The target is an HTH araC/xylS-type domain-containing protein from the PVC group.

Target sequence: MTSYGINDNEKSAFAGCSPLRPDTKIRHVEIVARLVERIHQQPGFFQRRGDIAFEALMSPAHFTRVFKSVTGQTPQNHLTEAKKQHSCELLGNPNLRIKQISARCGFVNQNHFSAWFKKQTGQSPSQFRAALRRI

Starting nanobody, numbered sequentially along the chain: QVQLVESGGGLVQAGGSLRLSCGASGTFGYILSMGWYRQASGKQRELVASILLNVLEKYADSVKGRFTISRDNAKNTVYLQMNSLKPEDTAVYYCKARGVSYSGTYDYWGQGTQVTVSS

This is the structural model for those sequences.
């Protein structure tokens, strides 16, 4: 009467969201893991997803699909979050001037960084730093 | 600083199941991978399972088919579903996370949770 058991492997294959072949999946994950590591270590090096796609030797459209399938985010959103996290970490170091932080995060100047940072966090870099510095 | 807190360990009969959880908290770059290691009394710590990003799972041969690792990125939490447990699975289970930030790549370890499988 009610044998509706469809194993998960058959369902996935027939649902049109087929998994990649194992060797292709491994290669894509390894490429993306290396690029994620670089994005977080040097977020100022990358300006757009195209810079990242070039290093992966993929078209921007293909790279976006691969990156999102592996990380759950588009490359651009991931880069934005990495720059936000990086700037917040650097603002916690009182020995770094905001001008230096702006340059490390790849911004043209401090004013551009400040506007961007306020858009991302709701506070200017100076306000954010002041909130961290309580005696 | 990332702190890892394991839970879900305990005593279970052979053939039973347990689900371990490990939550990562604190501020640190990006957590690239998470995994589980175990150390039985008198033995070296060994890999049980790891997951790179959200997709690439790796298992020790001794647990393949019985254990499943999964990760909840929204909660920075990794899970280990342990089925068909055997006495030789008895060990302290440690959560590990590998993070990356501008200052480098770092490994973080939890304090461990005991799993005991009785016959």
């Amino acid at each position: 009467m009610t044998s509706y058991g469809i194993n998960d492997n058959e369902k996935s294959a027939f649902a049109g969201c087929s998994p990649l072949r194992p060797d292709t999946k491994i290669r894509h994950v390894e490429i993306v893991a290396r690029l994620v590591e670089r994005i977080h270590q040097q977020p100022g090096f990358f300006q757009r997803r195209g810079d990242i796609a070039f290093e992966a030797l993929m078209s921007p459209a293909h790279f976006t699909r691969v990156f999102k399938s592996v990380t759950g985010q588009t490359p651009q959103n991931h880069l934005t979050e990495a720059k936000k996290q990086h700037s917040c970490e650097l603002l916690g170091n009182p020995n770094l001037r905001i001008k230096q932080i702006s340059a490390r995060c790849g911004f043209v100047n401090q004013n551009h960084f400040s506007a961007w940072f306020k858009k991302q966090t709701g506070q200017s870099p100076s306000q954010f730093r002041a909130a961290l510095r309580r005696i | 600083q990332v702190q890892l807190v394991e839970s879900g360990g305990g005593l279970v009969q052979a053939g039973g199941s347990l689900r371990l959880s490990c939550g990562a908290s604190g501020t640190f770059g990006y957590i690239l991978s998470m995994g589980w290691y175990r150390q039985a009394s008198g033995k070296q710590r060994e890999l049980v399972a790891s997951i790179l990003l959200n997709v690439l799972e790796k298992y020790a041969d001794s647990v393949k088919g019985r254990f499943t690792i999964s990760r909840d990125n929204a909660k920075n939490t990794v899970y280990l579903q342990m089925n068909s447990l055997k006495p030789e699975d008895t060990a302290v289970y440690y959560c590990k996370a590998r993070g990356v930030s501008y200052s480098g790549t770092y490994d973080y370890w939890g304090q461990g949770t005991q799993v005991t499988v009785s016959s």

All structures and outcomes here are computed predictions, untested by experiment.

The first design swaps the binder's tyrosine 30 to phenylalanine (CDR1), asparagine 54 to leucine (CDR2) and tyrosine 102 to histidine (CDR3). On the target, Tyr30 packs against Val36, His40 and His78, Asn54 grazes Val70, and Tyr102 meets His86, Glu89 and Leu90 while pairing backbones with His40. With these swaps in place, predicted binding is stronger, and this design becomes the incumbent. Phe30 keeps the same partners, and His102 retains the target's His40 and His86. Leu54 packs on the target's Val70 and Thr71 and forms a backbone hydrogen bond with Val70, a plausible but unisolated source of the gain.

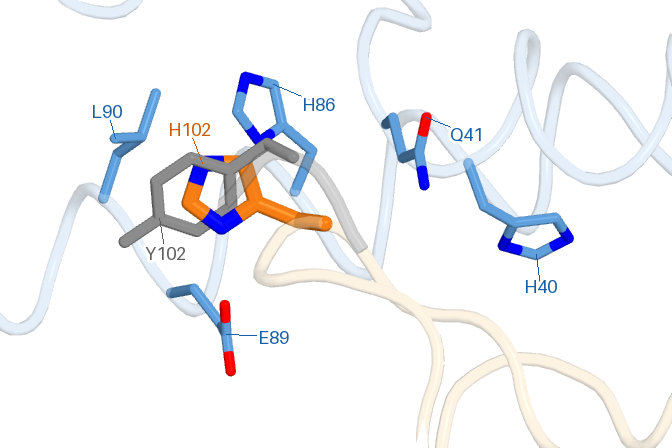
Tyrosine 102 to histidine near the target's His40, His86 and Glu89, with the old side chain gray, the new one orange and target residues blue. Each close-up shows one of several predicted models, with close polar atoms joined by dashes; a bond that most other predictions lack is treated as absent in the text.

Next come valine 100 to isoleucine and glycine 104 to glutamate, both in CDR3. Val100 rests on the target's Glu37 and His40, while Gly104 has no lasting contact. Introducing the pair is predicted to lower binding sharply. Ile100 keeps both partners and Glu104 finds none, but the binder's Leu32, Leu52 and Leu53 lose some packing, suggesting a shifted fit.

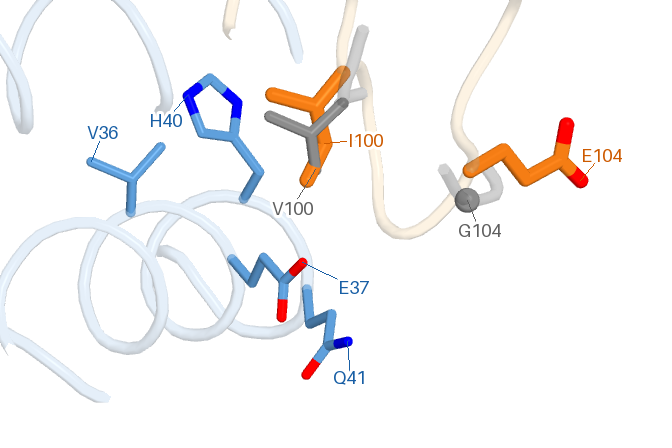
Valine 100 to isoleucine and glycine 104 to glutamate, with the target's Glu37 and His40.

Another design combines glycine 29 to threonine, phenylalanine 30 to isoleucine and leucine 54 to isoleucine. Gly29 brushes the target's Gln85, while Phe30 and Leu54 hold the contacts described above. The substitutions greatly reduce predicted affinity. Ile30 reaches only the target's His40, and Ile54 still packs but loses the backbone bond. Isoleucine may be too short to replace the ring and, branching close to the backbone, awkward at 54.

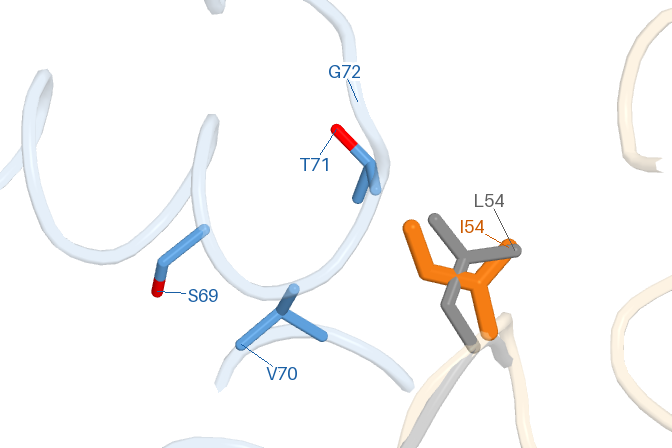
Leucine 54 to isoleucine, with the target's Val70 and Thr71.

Phenylalanine 30 to isoleucine is then paired with valine 55 to isoleucine and leucine 56 to valine in CDR2. Val55 touches the target's Lys25 and Val29, and Leu56 its Tyr4, Ile26 and Val29. Introduced into this binder, the trio is a large predicted setback. No reliable pose emerges, so contacts cannot explain it, though the loss of the Phe30 ring is again a suspect.

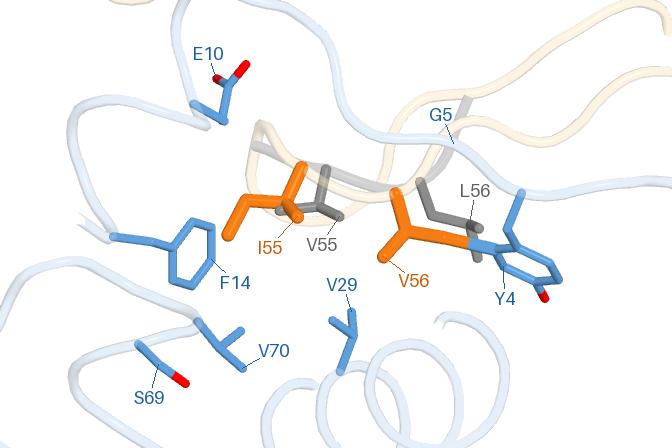
Valine 55 to isoleucine and leucine 56 to valine, with the target's Tyr4, Val29 and Val70.

The next swaps are leucine 53 to methionine and valine 55 to tryptophan. Leu53 lies against the target's Val32, Ala33 and Val70, and Val55 against its Lys25 and Val29. With both in place, modelled binding is far weaker than the incumbent's. Met53 trades the target's Val32 for Val36, and Trp55 adds a hydrogen bond to the target's Ser69 backbone. The extra bulk may fit poorly, but the contacts do not explain the drop.

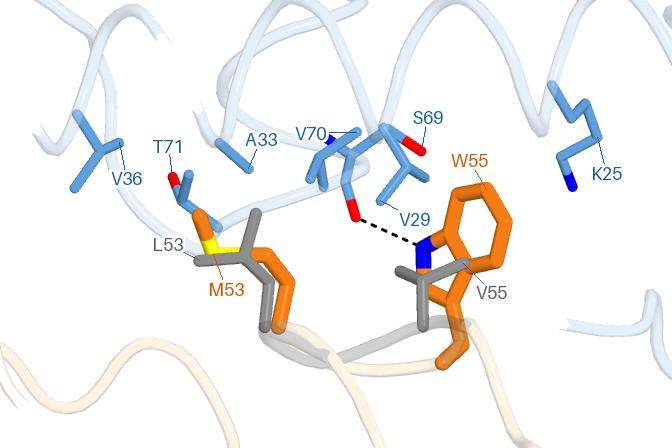
Leucine 53 to methionine and valine 55 to tryptophan near the target's Val29, Ser69 and Val70, with the old binder laid onto the new pose.

Glycine 29 to threonine returns with phenylalanine 30 to leucine and valine 100 to threonine. The old residues meet the target at Gln85, at Val36, His40 and His78, and at Glu37 and His40, respectively. Introducing these swaps is expected to lower binding steeply. The pose is too uncertain to read. Removing a ring and making its partner on the target's His40 more polar may undermine that patch.

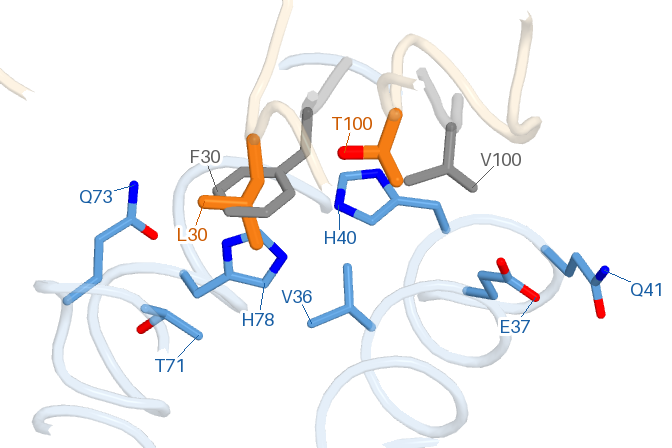
Phenylalanine 30 to leucine and valine 100 to threonine, with the target's Val36, Glu37, His40 and His78.

The following design takes glycine 29 to leucine and histidine 102 to valine. Gly29 skims the target's Gln85, and His102 packs on its His86 and pairs backbones with its His40. The substitutions reduce predicted affinity. Leu29 has no stable contact, and Val102 now makes its backbone bond to the target's His86 instead of His40. Although the binder's Thr105 regains hydrogen bonds to the target's Glu37 and Gln41, either loop may be seated less well.

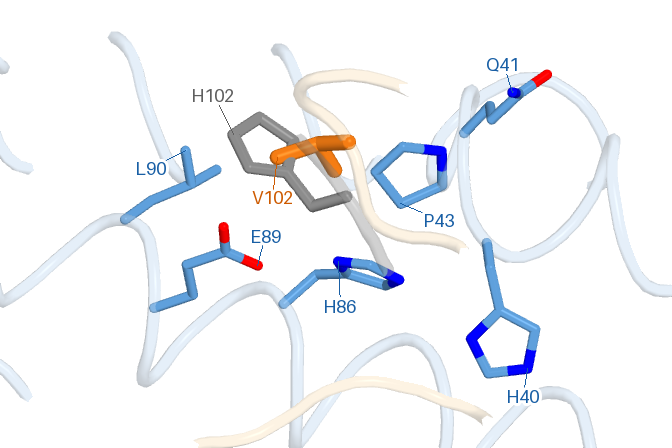
Histidine 102 to valine, with the target's His40, His86 and Glu89.

Valine 100 to isoleucine is now combined with histidine 102 to serine. Both old residues engage the target's His40, with Val100 also on its Glu37 and His102 on its His86. The pair is a predicted setback for binding. Ser102 adds hydrogen bonds to the target's His86 and Glu89, but the binder's Leu32, Leu52 and Leu53 lose the same packing as in the earlier Ile100 design. That repetition suggests isoleucine disturbs the fit.

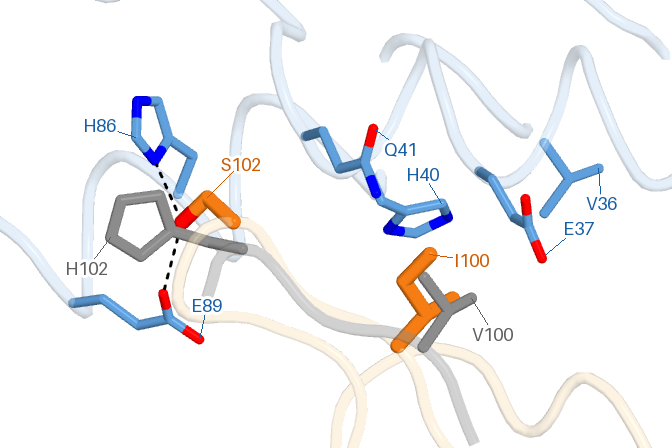
Histidine 102 to serine and valine 100 to isoleucine, with the target's Glu37, His40, His86 and Glu89.

In CDR2, the next design swaps leucine 53 to glycine and lysine 58 to threonine. Leu53 covers the target's Val32, Ala33 and Val70, whereas Lys58 has no regular partner. With these in place, predicted binding is stronger, and the design becomes the incumbent. Gly53 only grazes the target's Val70, Thr58 stays free, and the binder's Leu32 and Leu52 shed some packing. However, Phe30 now reaches the target's Thr71, and Val55 gains a backbone hydrogen bond to its Lys25. Glycine may let the loop settle closer, though neither swap is tested alone.

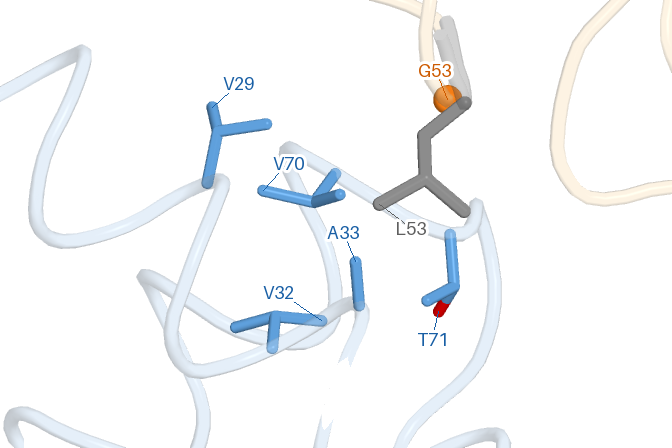
Leucine 53 to glycine, with the target's Val32, Ala33 and Val70.

Then come leucine 52 to lysine and serine 103 to arginine. Leu52 packs on the target's Val29, and Ser103, in CDR3, has no settled contact. Introducing both is predicted to leave binding intact, and the incumbent stays. Lys52 still meets the target's Val29, presumably through its aliphatic stem, and Arg103 forms a salt bridge with its Glu89. The binder's Val55 loses its backbone bond, which may offset any benefit.

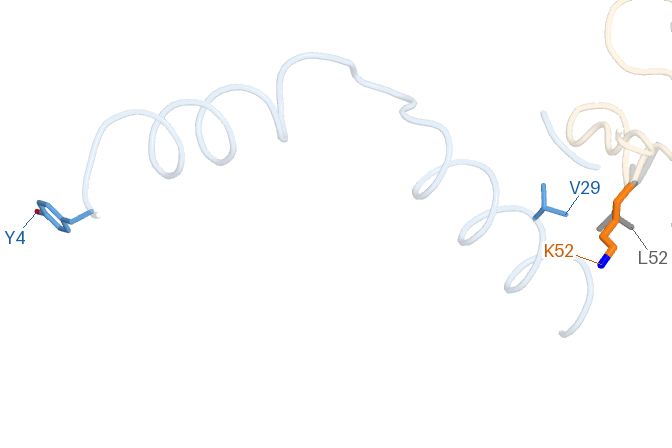
Leucine 52 to lysine, with the target's Tyr4 and Val29.

Leucine 52 to lysine and serine 103 to arginine are tried again with arginine 98 to glutamate, at a CDR3 position without persistent target contact. The substitutions are neutral for predicted affinity and are not kept. The salt bridge recurs, Val55 again loses its backbone bond, and Glu98 finds no partner, so reversing this charge seems to matter little.

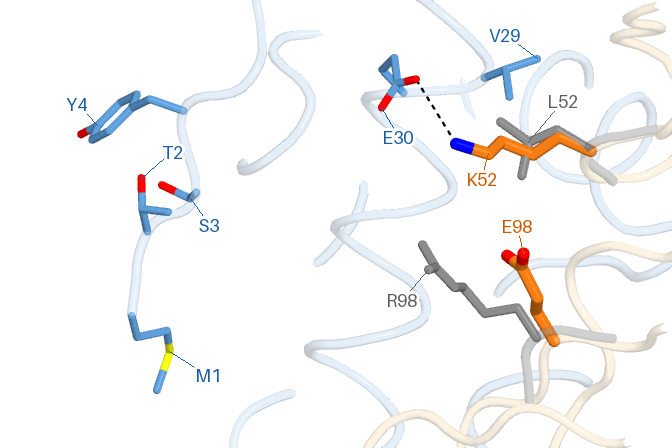
Leucine 52 to lysine and arginine 98 to glutamate, with the target's Tyr4, Val29 and Glu30.

Another design pairs leucine 52 to lysine with leucine 32 to isoleucine in CDR1. The leucines touch the target's Val29 and Ala33, respectively. Introduced into this binder, they are a neutral change for modelled binding, and the incumbent stands. Both contacts survive, although Val55 once more loses its bond. These light contacts apparently tolerate some change in shape.

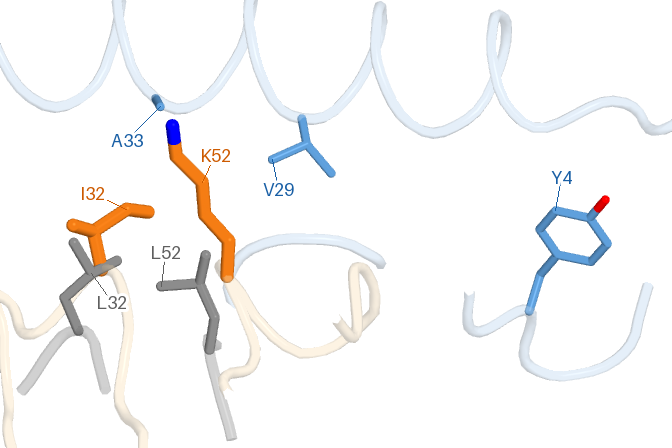
Leucine 32 to isoleucine and leucine 52 to lysine, with the target's Val29 and Ala33.

Next are phenylalanine 30 to histidine and arginine 98 to leucine. Phe30 now sits among the target's Val36, His40, Thr71, Gln73 and His78, while Arg98 has no steady partner. With these swaps, predicted binding is far weaker than the incumbent's. No dependable pose is found. A smaller, more polar ring may fill the site poorly, though Leu98 could share the blame.

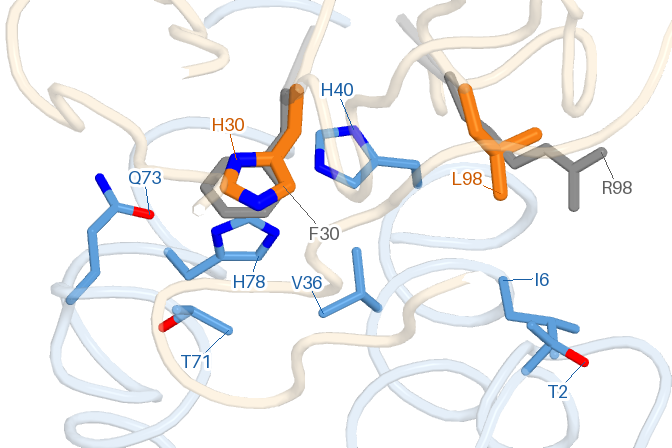
Phenylalanine 30 to histidine and arginine 98 to leucine, with the target's Val36, His40, Thr71 and His78.

The next design swaps threonine 58 to serine, lysine 96 to glutamate and arginine 98 to leucine, none of which holds a target contact. Introducing them is expected to lower binding. The new residues make no lasting contacts either, leaving the loss unexplained. An indirect effect on loop shape or charge is possible.

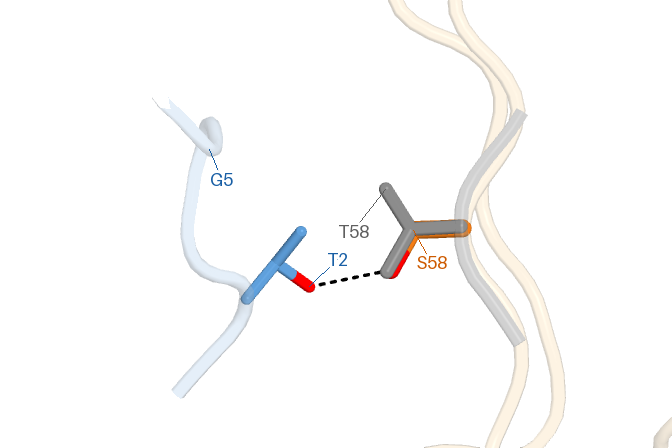
Threonine 58 to serine, with the target's Thr2 and Gly5.

Serine 50 to glutamate, in CDR2, comes with valine 100 to methionine. Ser50 has no regular contact, while Val100 packs on the target's Val36, Glu37 and His40. The substitutions reduce predicted affinity. Glu50 gains nothing, Met100 loses the target's His40, and Val55 loses its backbone bond. Compact valine probably fits this spot better than a long, flexible chain.

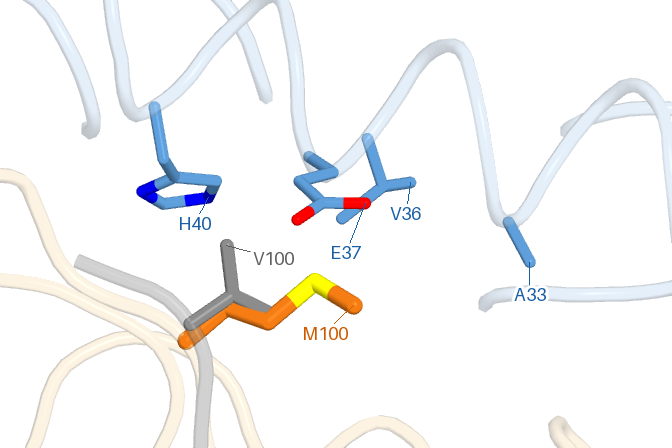
Valine 100 to methionine, with the target's Val36, Glu37 and His40.

Arginine 98 to glutamate and serine 103 to arginine are then tried as a pair, replacing residues with no stable target contact. Together they are a neutral change for predicted binding and are not carried forward. Arg103 again bridges to the target's Glu89, this time with no contacts lost elsewhere. The bridge alone may be worth little, as is common where charges are exposed to water.

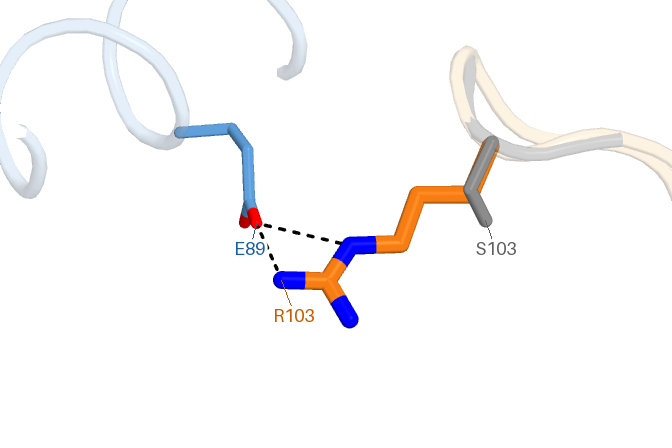
Serine 103 to arginine, with the target's Glu89.

Another design joins glycine 29 to leucine with leucine 54 to isoleucine. In the incumbent, Gly29 makes a backbone hydrogen bond to the target's Gln85, and Leu54 makes one to its Val70 while packing on Val70 and Thr71. With both swaps in place, computed binding is far weaker. No trustworthy pose remains to inspect, but either swap could disturb a backbone anchor.

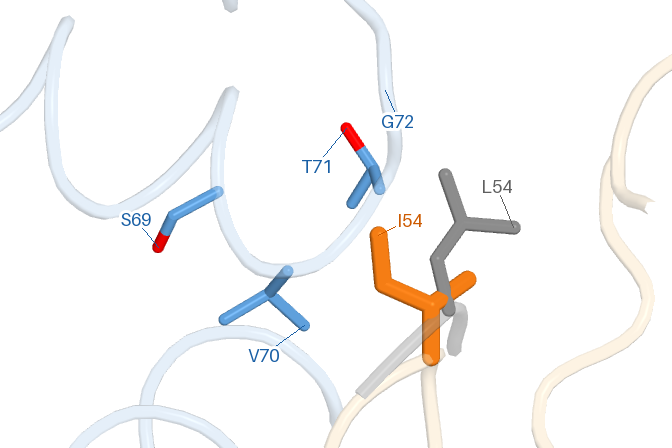
Leucine 54 to isoleucine, with the target's Ser69, Val70 and Thr71.

Serine 103 to arginine is next paired with glycine 99 to asparagine, also in CDR3. Neither old residue holds a target contact. Introducing them is predicted to raise binding, and the design becomes the incumbent. Arg103 forms its salt bridge with the target's Glu89, Asn99 has no steady partner, and His102 loses a hydrogen bond to the target's Gln41 backbone. Since the other Arg103 designs are neutral, Asn99 may help by steadying the loop, although it is never tested alone.

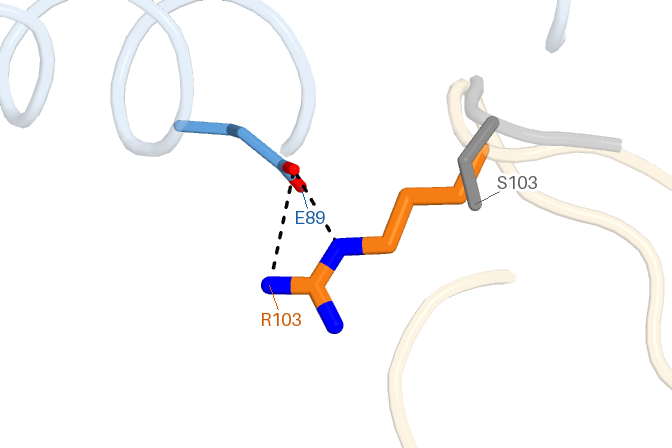
Serine 103 to arginine beside the target's Glu89.

This design is the best overall, with a confidently modelled interface and far stronger predicted binding than the start. It carries Phe30, Gly53, Leu54, Thr58, Asn99, His102 and Arg103.

Final sequence: QVQLVESGGGLVQAGGSLRLSCGASGTFGFILSMGWYRQASGKQRELVASILGLVLETYADSVKGRFTISRDNAKNTVYLQMNSLKPEDTAVYYCKARNVSHRGTYDYWGQGTQVTVSS

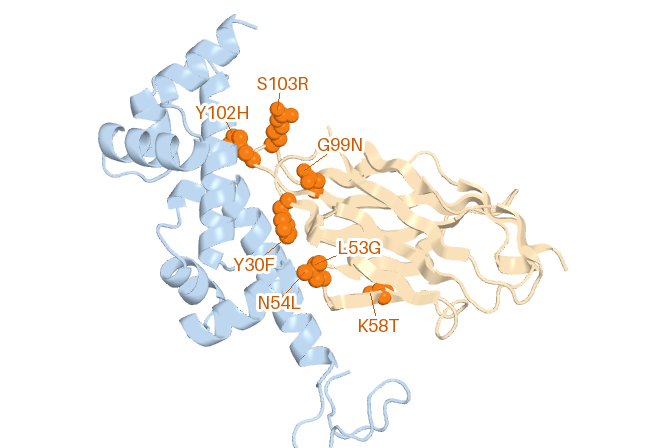
The final complex, with the target pale blue, the binder pale orange and side chains that differ from the start as orange spheres.

Against this target, the predictions favor a nonpolar aromatic ring at binder position 30 and a compact valine at 100, together covering the target's Val36 and His40. They favor glycine at 29 for its backbone bond to the target's Gln85. In CDR2 they favor glycine at 53, followed by Leu54, Val55 and Leu56, which pack on the target's Lys25, Val29, Val70 and Thr71, with backbone bonds to Val70 and Lys25. In CDR3 they favor histidine at 102 against the target's His86, and arginine at 103 against its Glu89 when accompanied by Asn99. Binder positions 32 and 52 appear more forgiving.

The predictions argue against a side chain at 29, aliphatic or polar replacements for Phe30, isoleucine at 54, and larger residues at 55 or 100, though all of these are seen only alongside other swaps. Added hydrogen bonds or salt bridges do not reliably improve predicted binding, and preserving the fit of the loops appears to matter more.